Scientist: The target is a Chlamydia protein containing a type I restriction enzyme R protein N-terminal domain, and our sequence may cover just one domain.

The target reads: MSLLNLPSSQDSASEDSTSQSQIFDPIRNRELVSTPEEKVRQRLLSFLMHKLNYPKKLIIIEKELKTLFPLLMRKGTLIPKRRPDILIITPPTYTDAQGNTHNLGDPKPLLLIECKALAVNQNALKQLLSYNYSIGATCIAMAGKHSQVSALFNPKTQTLDFYPGLPEYSQLLNYFISLNL

The starting minibinder, 69 residues long, reads: PKIPSNFSEEQRELLLLMLSAMGANEESDEFVHMVGDIPIYPVPSEEGLKVRVRFFKREEDREAYIRSQ

Where does it sit?

Colleague: Its first helix lies across a largely hydrophobic patch around target M142, V149 and F162, while its third strand pairs with the target strand carrying L160. All structures and outcomes here are computed predictions, with no experiment behind them.

Scientist: The first trial changes the binder by E10→Y in the first helix, E47→L in a loop and E59→F in the second helix. What happens?

Colleague: Predicted binding is weaker, so the start remains the incumbent, our best design so far. Binder E10 hydrogen-bonds to the target loop from K145 to S147, whereas tyrosine only grazes S147. The binder shifts, with L47 meeting target S130 and F59 reaching target L152, Y163 and Q171. No single mutation can be blamed.

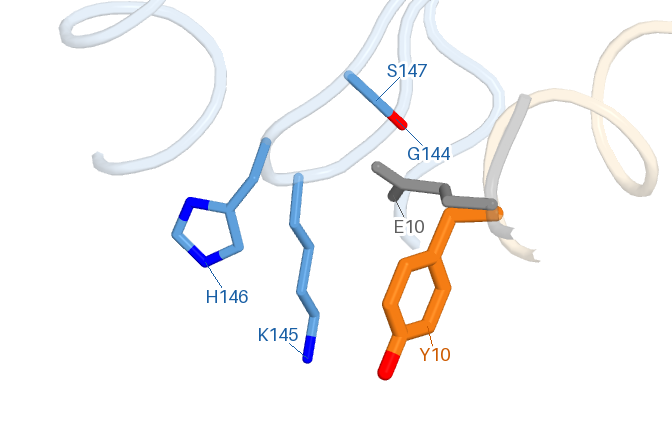
E10→Y beside target G144 to S147, with the old side chain gray, the new one orange and the target blue. Dashes in these pictures mark polar contacts in a single prediction; the discussion ignores those that don't recur across predictions.

Scientist: What about I38→Y in the second strand with K50→F in a loop?

Colleague: Computed binding goes up, and both are kept. Binder position 50 trades a salt bridge with target D161 for packing against Y163 as well as D161. Pairing aromatic rings may help, but Y38 could also contribute, despite having no lasting target contact.

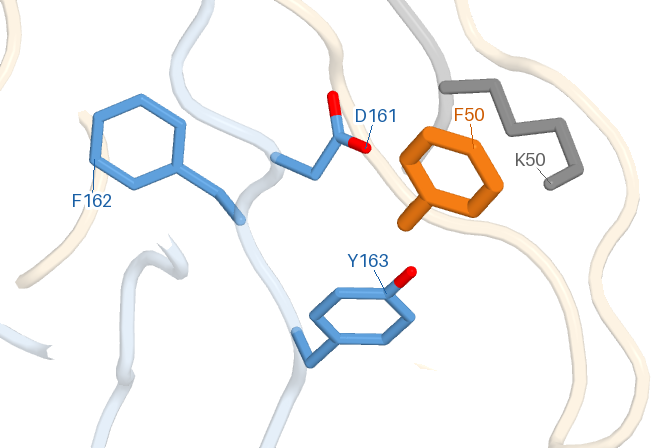
K50→F near target D161, F162 and Y163, with the old binder overlaid on the new pose.

Scientist: Next come A24→G and R58→S in loops, plus P44→V in the second strand.

Colleague: They bring a predicted gain and join the incumbent. None of these positions holds a steady target contact before or after, though the backbone of binder M34 gains a hydrogen bond to target S130. The effect may be indirect, through the binder's fold.

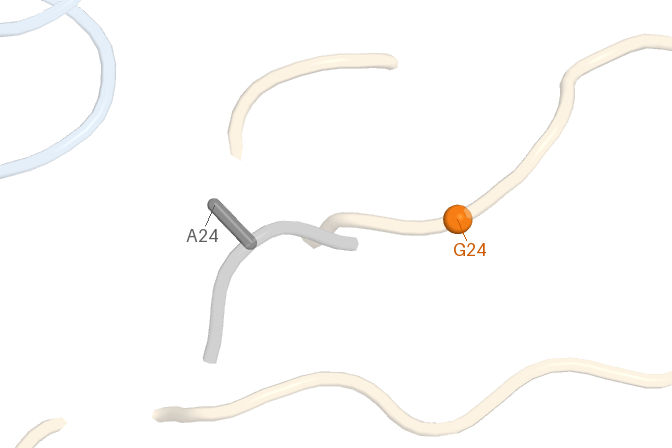
A24→G, with the old binder overlaid on the new pose and no target residue close enough to draw.

Scientist: And V53→L, in the third strand?

Colleague: Predicted binding is about the same, so valine stays. The strand pairing has slid since the start, and position 53 now makes the backbone hydrogen bond to target L160. Leucine preserves that bond and the contact with target F162, and its added packing against L160 brings no evident benefit.

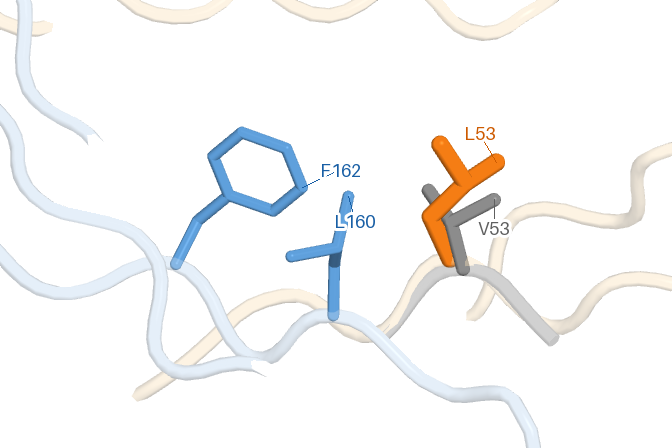
V53→L beside target L160 and F162.

Scientist: Suppose we combine V35→I in the first strand with the reversal F50→K.

Colleague: Computed binding holds level, and the incumbent stands. Isoleucine keeps valine's contact with target Y133 but loses S130. Lysine restores the salt bridge to target D161 while still lying against Y163, suggesting that position 50 need not be aromatic.

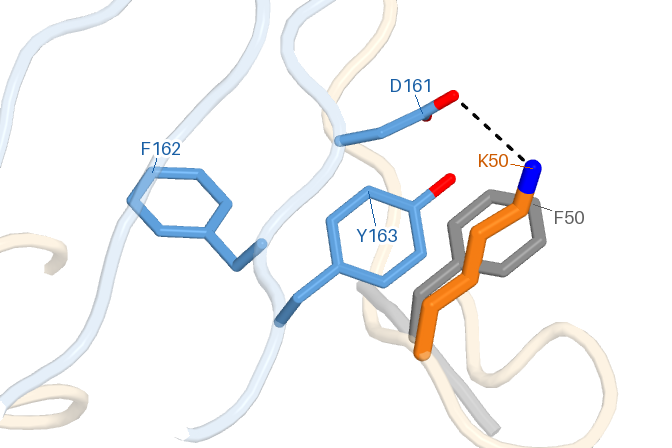
F50→K beside target D161, F162 and Y163.

Scientist: What does F7→I do, in the loop before the first helix?

Colleague: It is predicted to impair binding. Phenylalanine rests on target V149, Y163 and P164, while isoleucine finds no stable partner. Both are hydrophobic, so the ring's reach and flat face probably matter here.

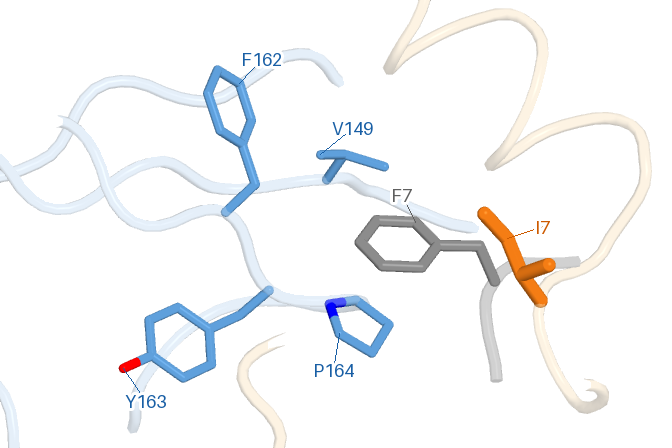
F7→I near target V149, F162, Y163 and P164.

Scientist: How about F50→L together with R54→Y in the third strand?

Colleague: That trial is a predicted loss. Leucine still contacts target D161 and Y163. Tyrosine stays against target T159 but lacks arginine's hydrogen bond to the backbone of target T157. That is a plausible cost, although the mutations are not tested apart.

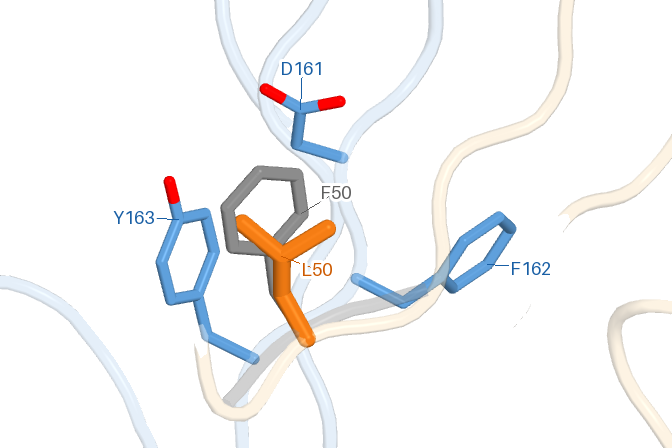
F50→L beside target D161, F162 and Y163.

Scientist: Back in the first helix, what comes of L15→G?

Colleague: Computed binding goes down. Leucine covers target V149 and F162, which glycine hardly reaches. Removing the side chain probably leaves a gap in the hydrophobic interface, and glycine may also loosen the helix.

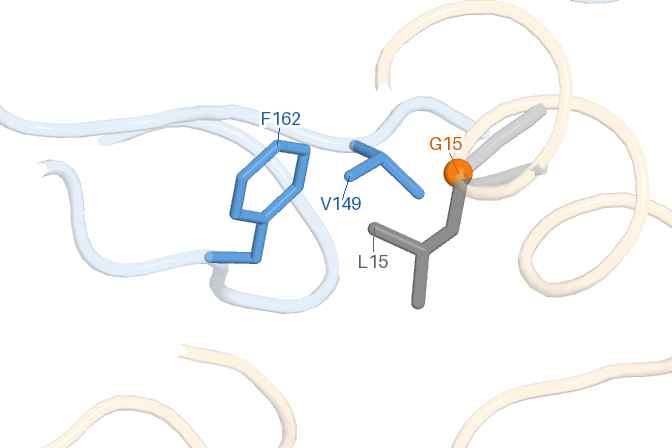
L15→G opposite target V149 and F162.

Scientist: Then N6→M in the opening loop, with L14→Q in the first helix?

Colleague: Predicted binding is far weaker. Binder L14 nestles among target K116, M142, A143, G144, Q148 and V149, and glutamine retains none of that. The binder moves, its E10 loses hydrogen bonds to the target loop, and M6 settles on target Y163. A polar amide likely suits leucine's niche poorly, though methionine may share responsibility.

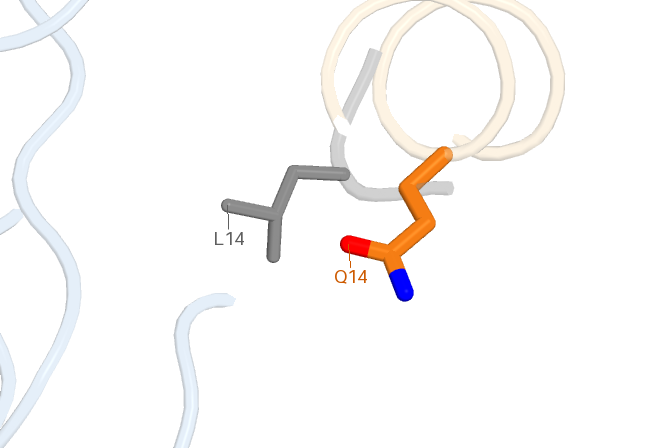
L14→Q, with the old binder overlaid on the new pose and no target residue near enough to show.

Scientist: What if that helix takes E10→W, Q11→K and A21→K?

Colleague: The predicted loss is large. In a shifted pose, tryptophan lies on target Y163 and P164, away from the loop that glutamate holds. K11 loses glutamine's packing and its hydrogen bond to the target Q148 backbone, while position 21 moves from target K126 and L129 to Q122. Added bulk and positive charge may together unseat the helix.

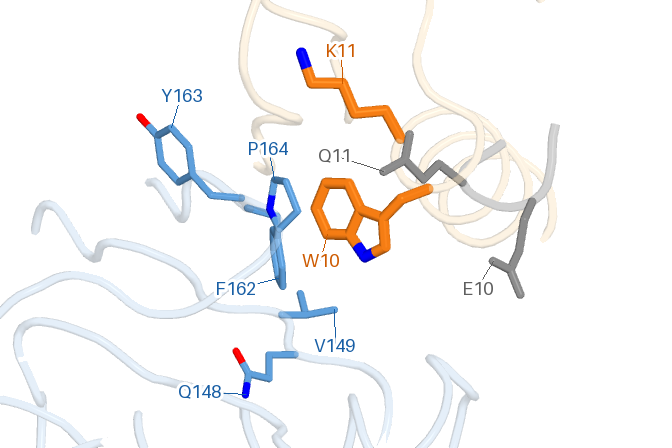
E10→W and Q11→K near target Q148, V149, Y163 and P164, with the old binder overlaid on the new pose.

Scientist: And L17→F alone, on the same helix?

Colleague: It leaves computed binding essentially unchanged and is not kept. The ring maintains contact with target Q122 and M142 and exchanges K116 for L125. There seems to be room for a larger hydrophobic residue, without a reward for it.

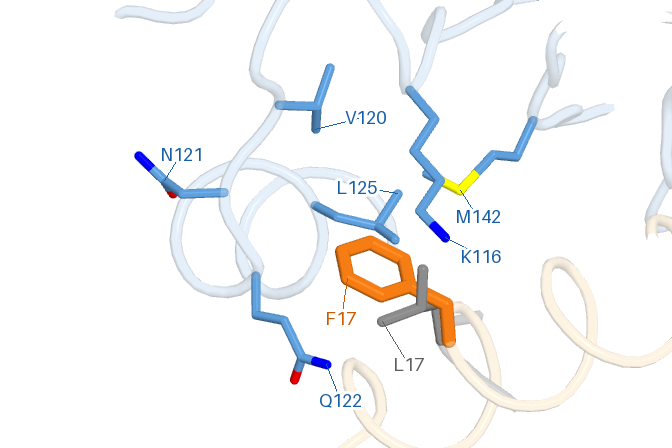
L17→F among target K116, Q122, L125 and M142.

Scientist: Another trial combines M18→R in the first helix, F50→L, and R52→H in the third strand. How does it fare?

Colleague: Computed binding drops steeply. The variant cannot be placed reliably, so its contacts are unknown. In the incumbent, M18 sits against target I140, A141, M142, V149 and F162, and R52 forms a salt bridge with target D161. Burying a charge in that nonpolar patch is a likely problem, but the other mutations may add to it.

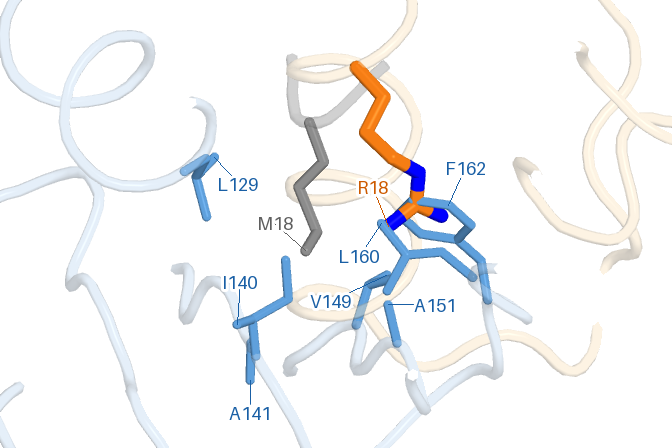
M18→R amid target L129, I140, V149 and F162, with the variant overlaid on the earlier design's pose.

Scientist: What about G36→Y, in the loop after the first strand?

Colleague: There is no clear predicted change, so glycine stays. Glycine skims target S130, and tyrosine only brushes target Y133, F153 and Q158. The ring apparently finds nowhere to settle.

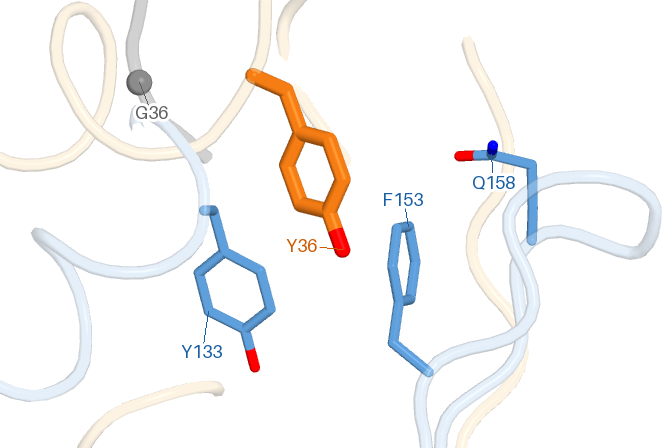
G36→Y near target Y133, F153 and Q158, with the old binder overlaid on the new pose.

Scientist: Now take F7→R with M34→V in the first strand.

Colleague: Predicted binding weakens. Arginine retains only a glancing touch on target P164 from the patch that phenylalanine covers, and position 34 loses its backbone hydrogen bond to target S130. Either could matter, though the result fits the earlier cost of removing the F7 ring.

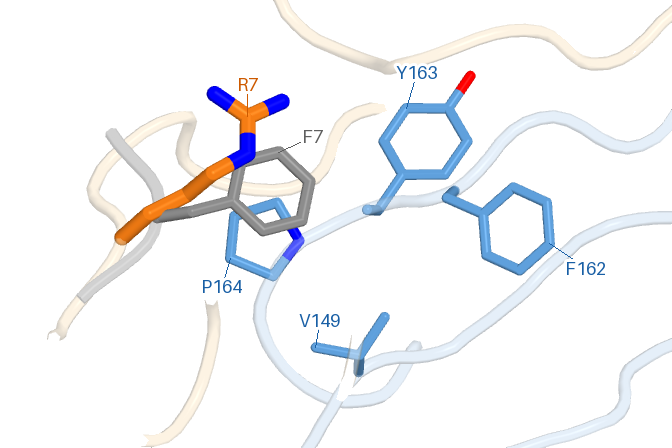
F7→R near target V149, F162, Y163 and P164.

Scientist: How do Q11→Y, V35→Q and V53→T do together?

Colleague: They are predicted to impair binding severely. Tyrosine still meets target V149 and P164 but drops the hydrogen bond to Q148. Binder Q35 leaves target S130 and Y133, while T53 keeps its strand pairing but loses contact with target F162. Binder F7 also comes away from target V149 and Y163, so the damage may be cumulative.

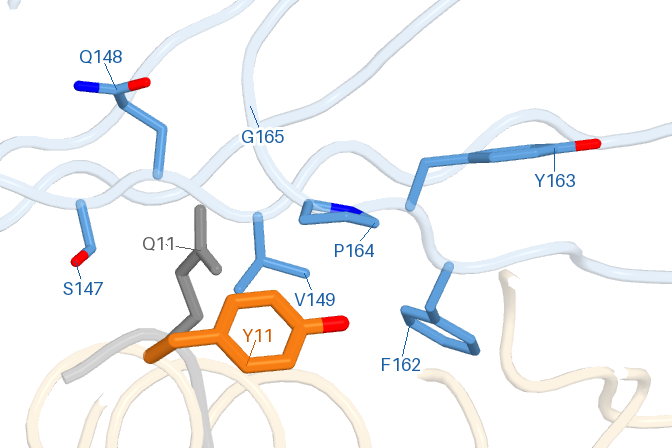
Q11→Y beside target S147, Q148, V149 and P164.

Scientist: And E10→L, with the loop mutations D37→A and L49→M?

Colleague: Computed binding is much as before, and the incumbent remains. Leucine gives up glutamate's hydrogen bonds to the target loop, while positions 37 and 49 lose only faint contacts. Those bonds therefore look dispensable in this combination, which cautions against blaming position 10 for the earlier losses.

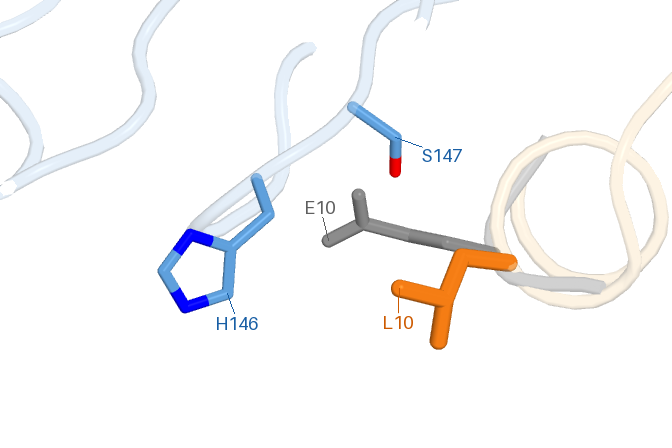
E10→L near target H146 and S147, with the old binder overlaid on the new pose.

Scientist: What follows from V51→W in the third strand?

Colleague: A predicted loss. The backbone hydrogen bond to target F162 survives, and tryptophan adds packing on that residue. Binder M34 loses its bond to target S130, but that also happens in neutral trials, so the contacts do not explain this result.

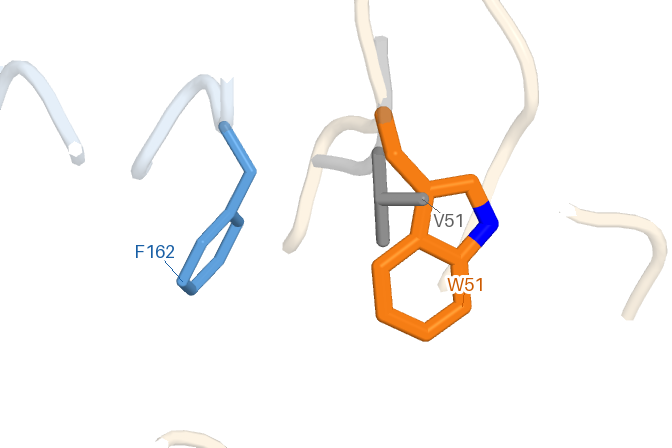
V51→W beside target F162.

Scientist: And P42→A, in the second strand?

Colleague: Predicted binding is far stronger, making this the incumbent. Neither residue has a persistent target contact. Elsewhere, binder H33 comes against target S130, and binder A21 exchanges target L129 for L125. These small changes hardly explain so large an effect. Alanine restores the backbone NH that proline lacks, which may let the binder's sheet form more regularly.

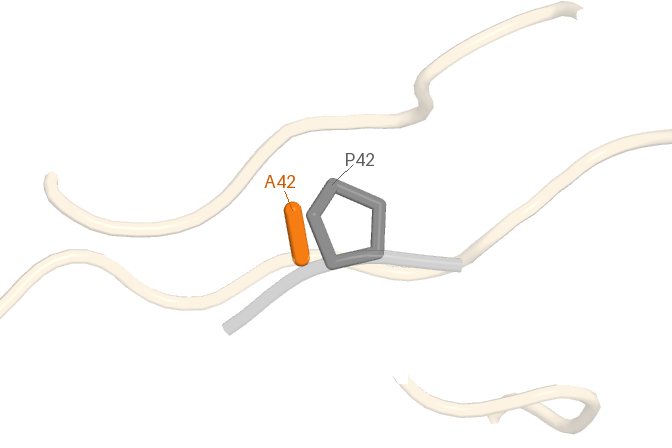
P42→A, with no target residue close enough to draw.

Scientist: Which design is best overall?

Colleague: That one, with predicted binding far stronger than at the start. It carries A24→G, I38→Y, P42→A, P44→V, K50→F and R58→S, and its interface is modelled with confidence.

Its sequence is: PKIPSNFSEEQRELLLLMLSAMGGNEESDEFVHMVGDYPIYAVVSEEGLFVRVRFFKSEEDREAYIRSQ

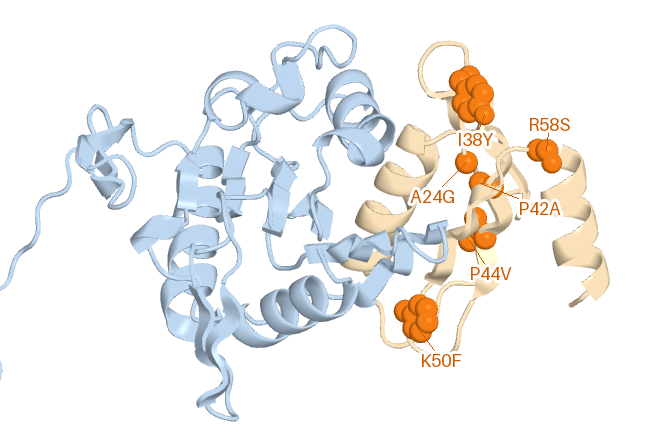
The final complex, with the target pale blue, the binder pale orange and side chains that differ from the start as orange spheres.

Scientist: So what does this target want from a binder?

Colleague: The predictions favor a hydrophobic helix face, with binder L14, L15 and M18 covering the patch around target M142, V149 and F162. Beside it, they favor an aromatic ring at binder position 7 and, less certainly, a hydrogen-bonding glutamine at 11. The third strand should pair with target Q158, L160 and F162, using modest nonpolar side chains: valine at 51, and valine or leucine at 53. Binder position 17 accepts leucine or phenylalanine, and 50 appears to accept phenylalanine or lysine.

The predictions disfavor removing the ring at 7, glycine at 15 and tryptophan at 51. Combined mutations also warn against polar or charged residues at 14 and 18. Behind the interface, they favor a second strand without proline, most clearly at position 42, so the fold supporting the contacts deserves as much attention as the contacts themselves.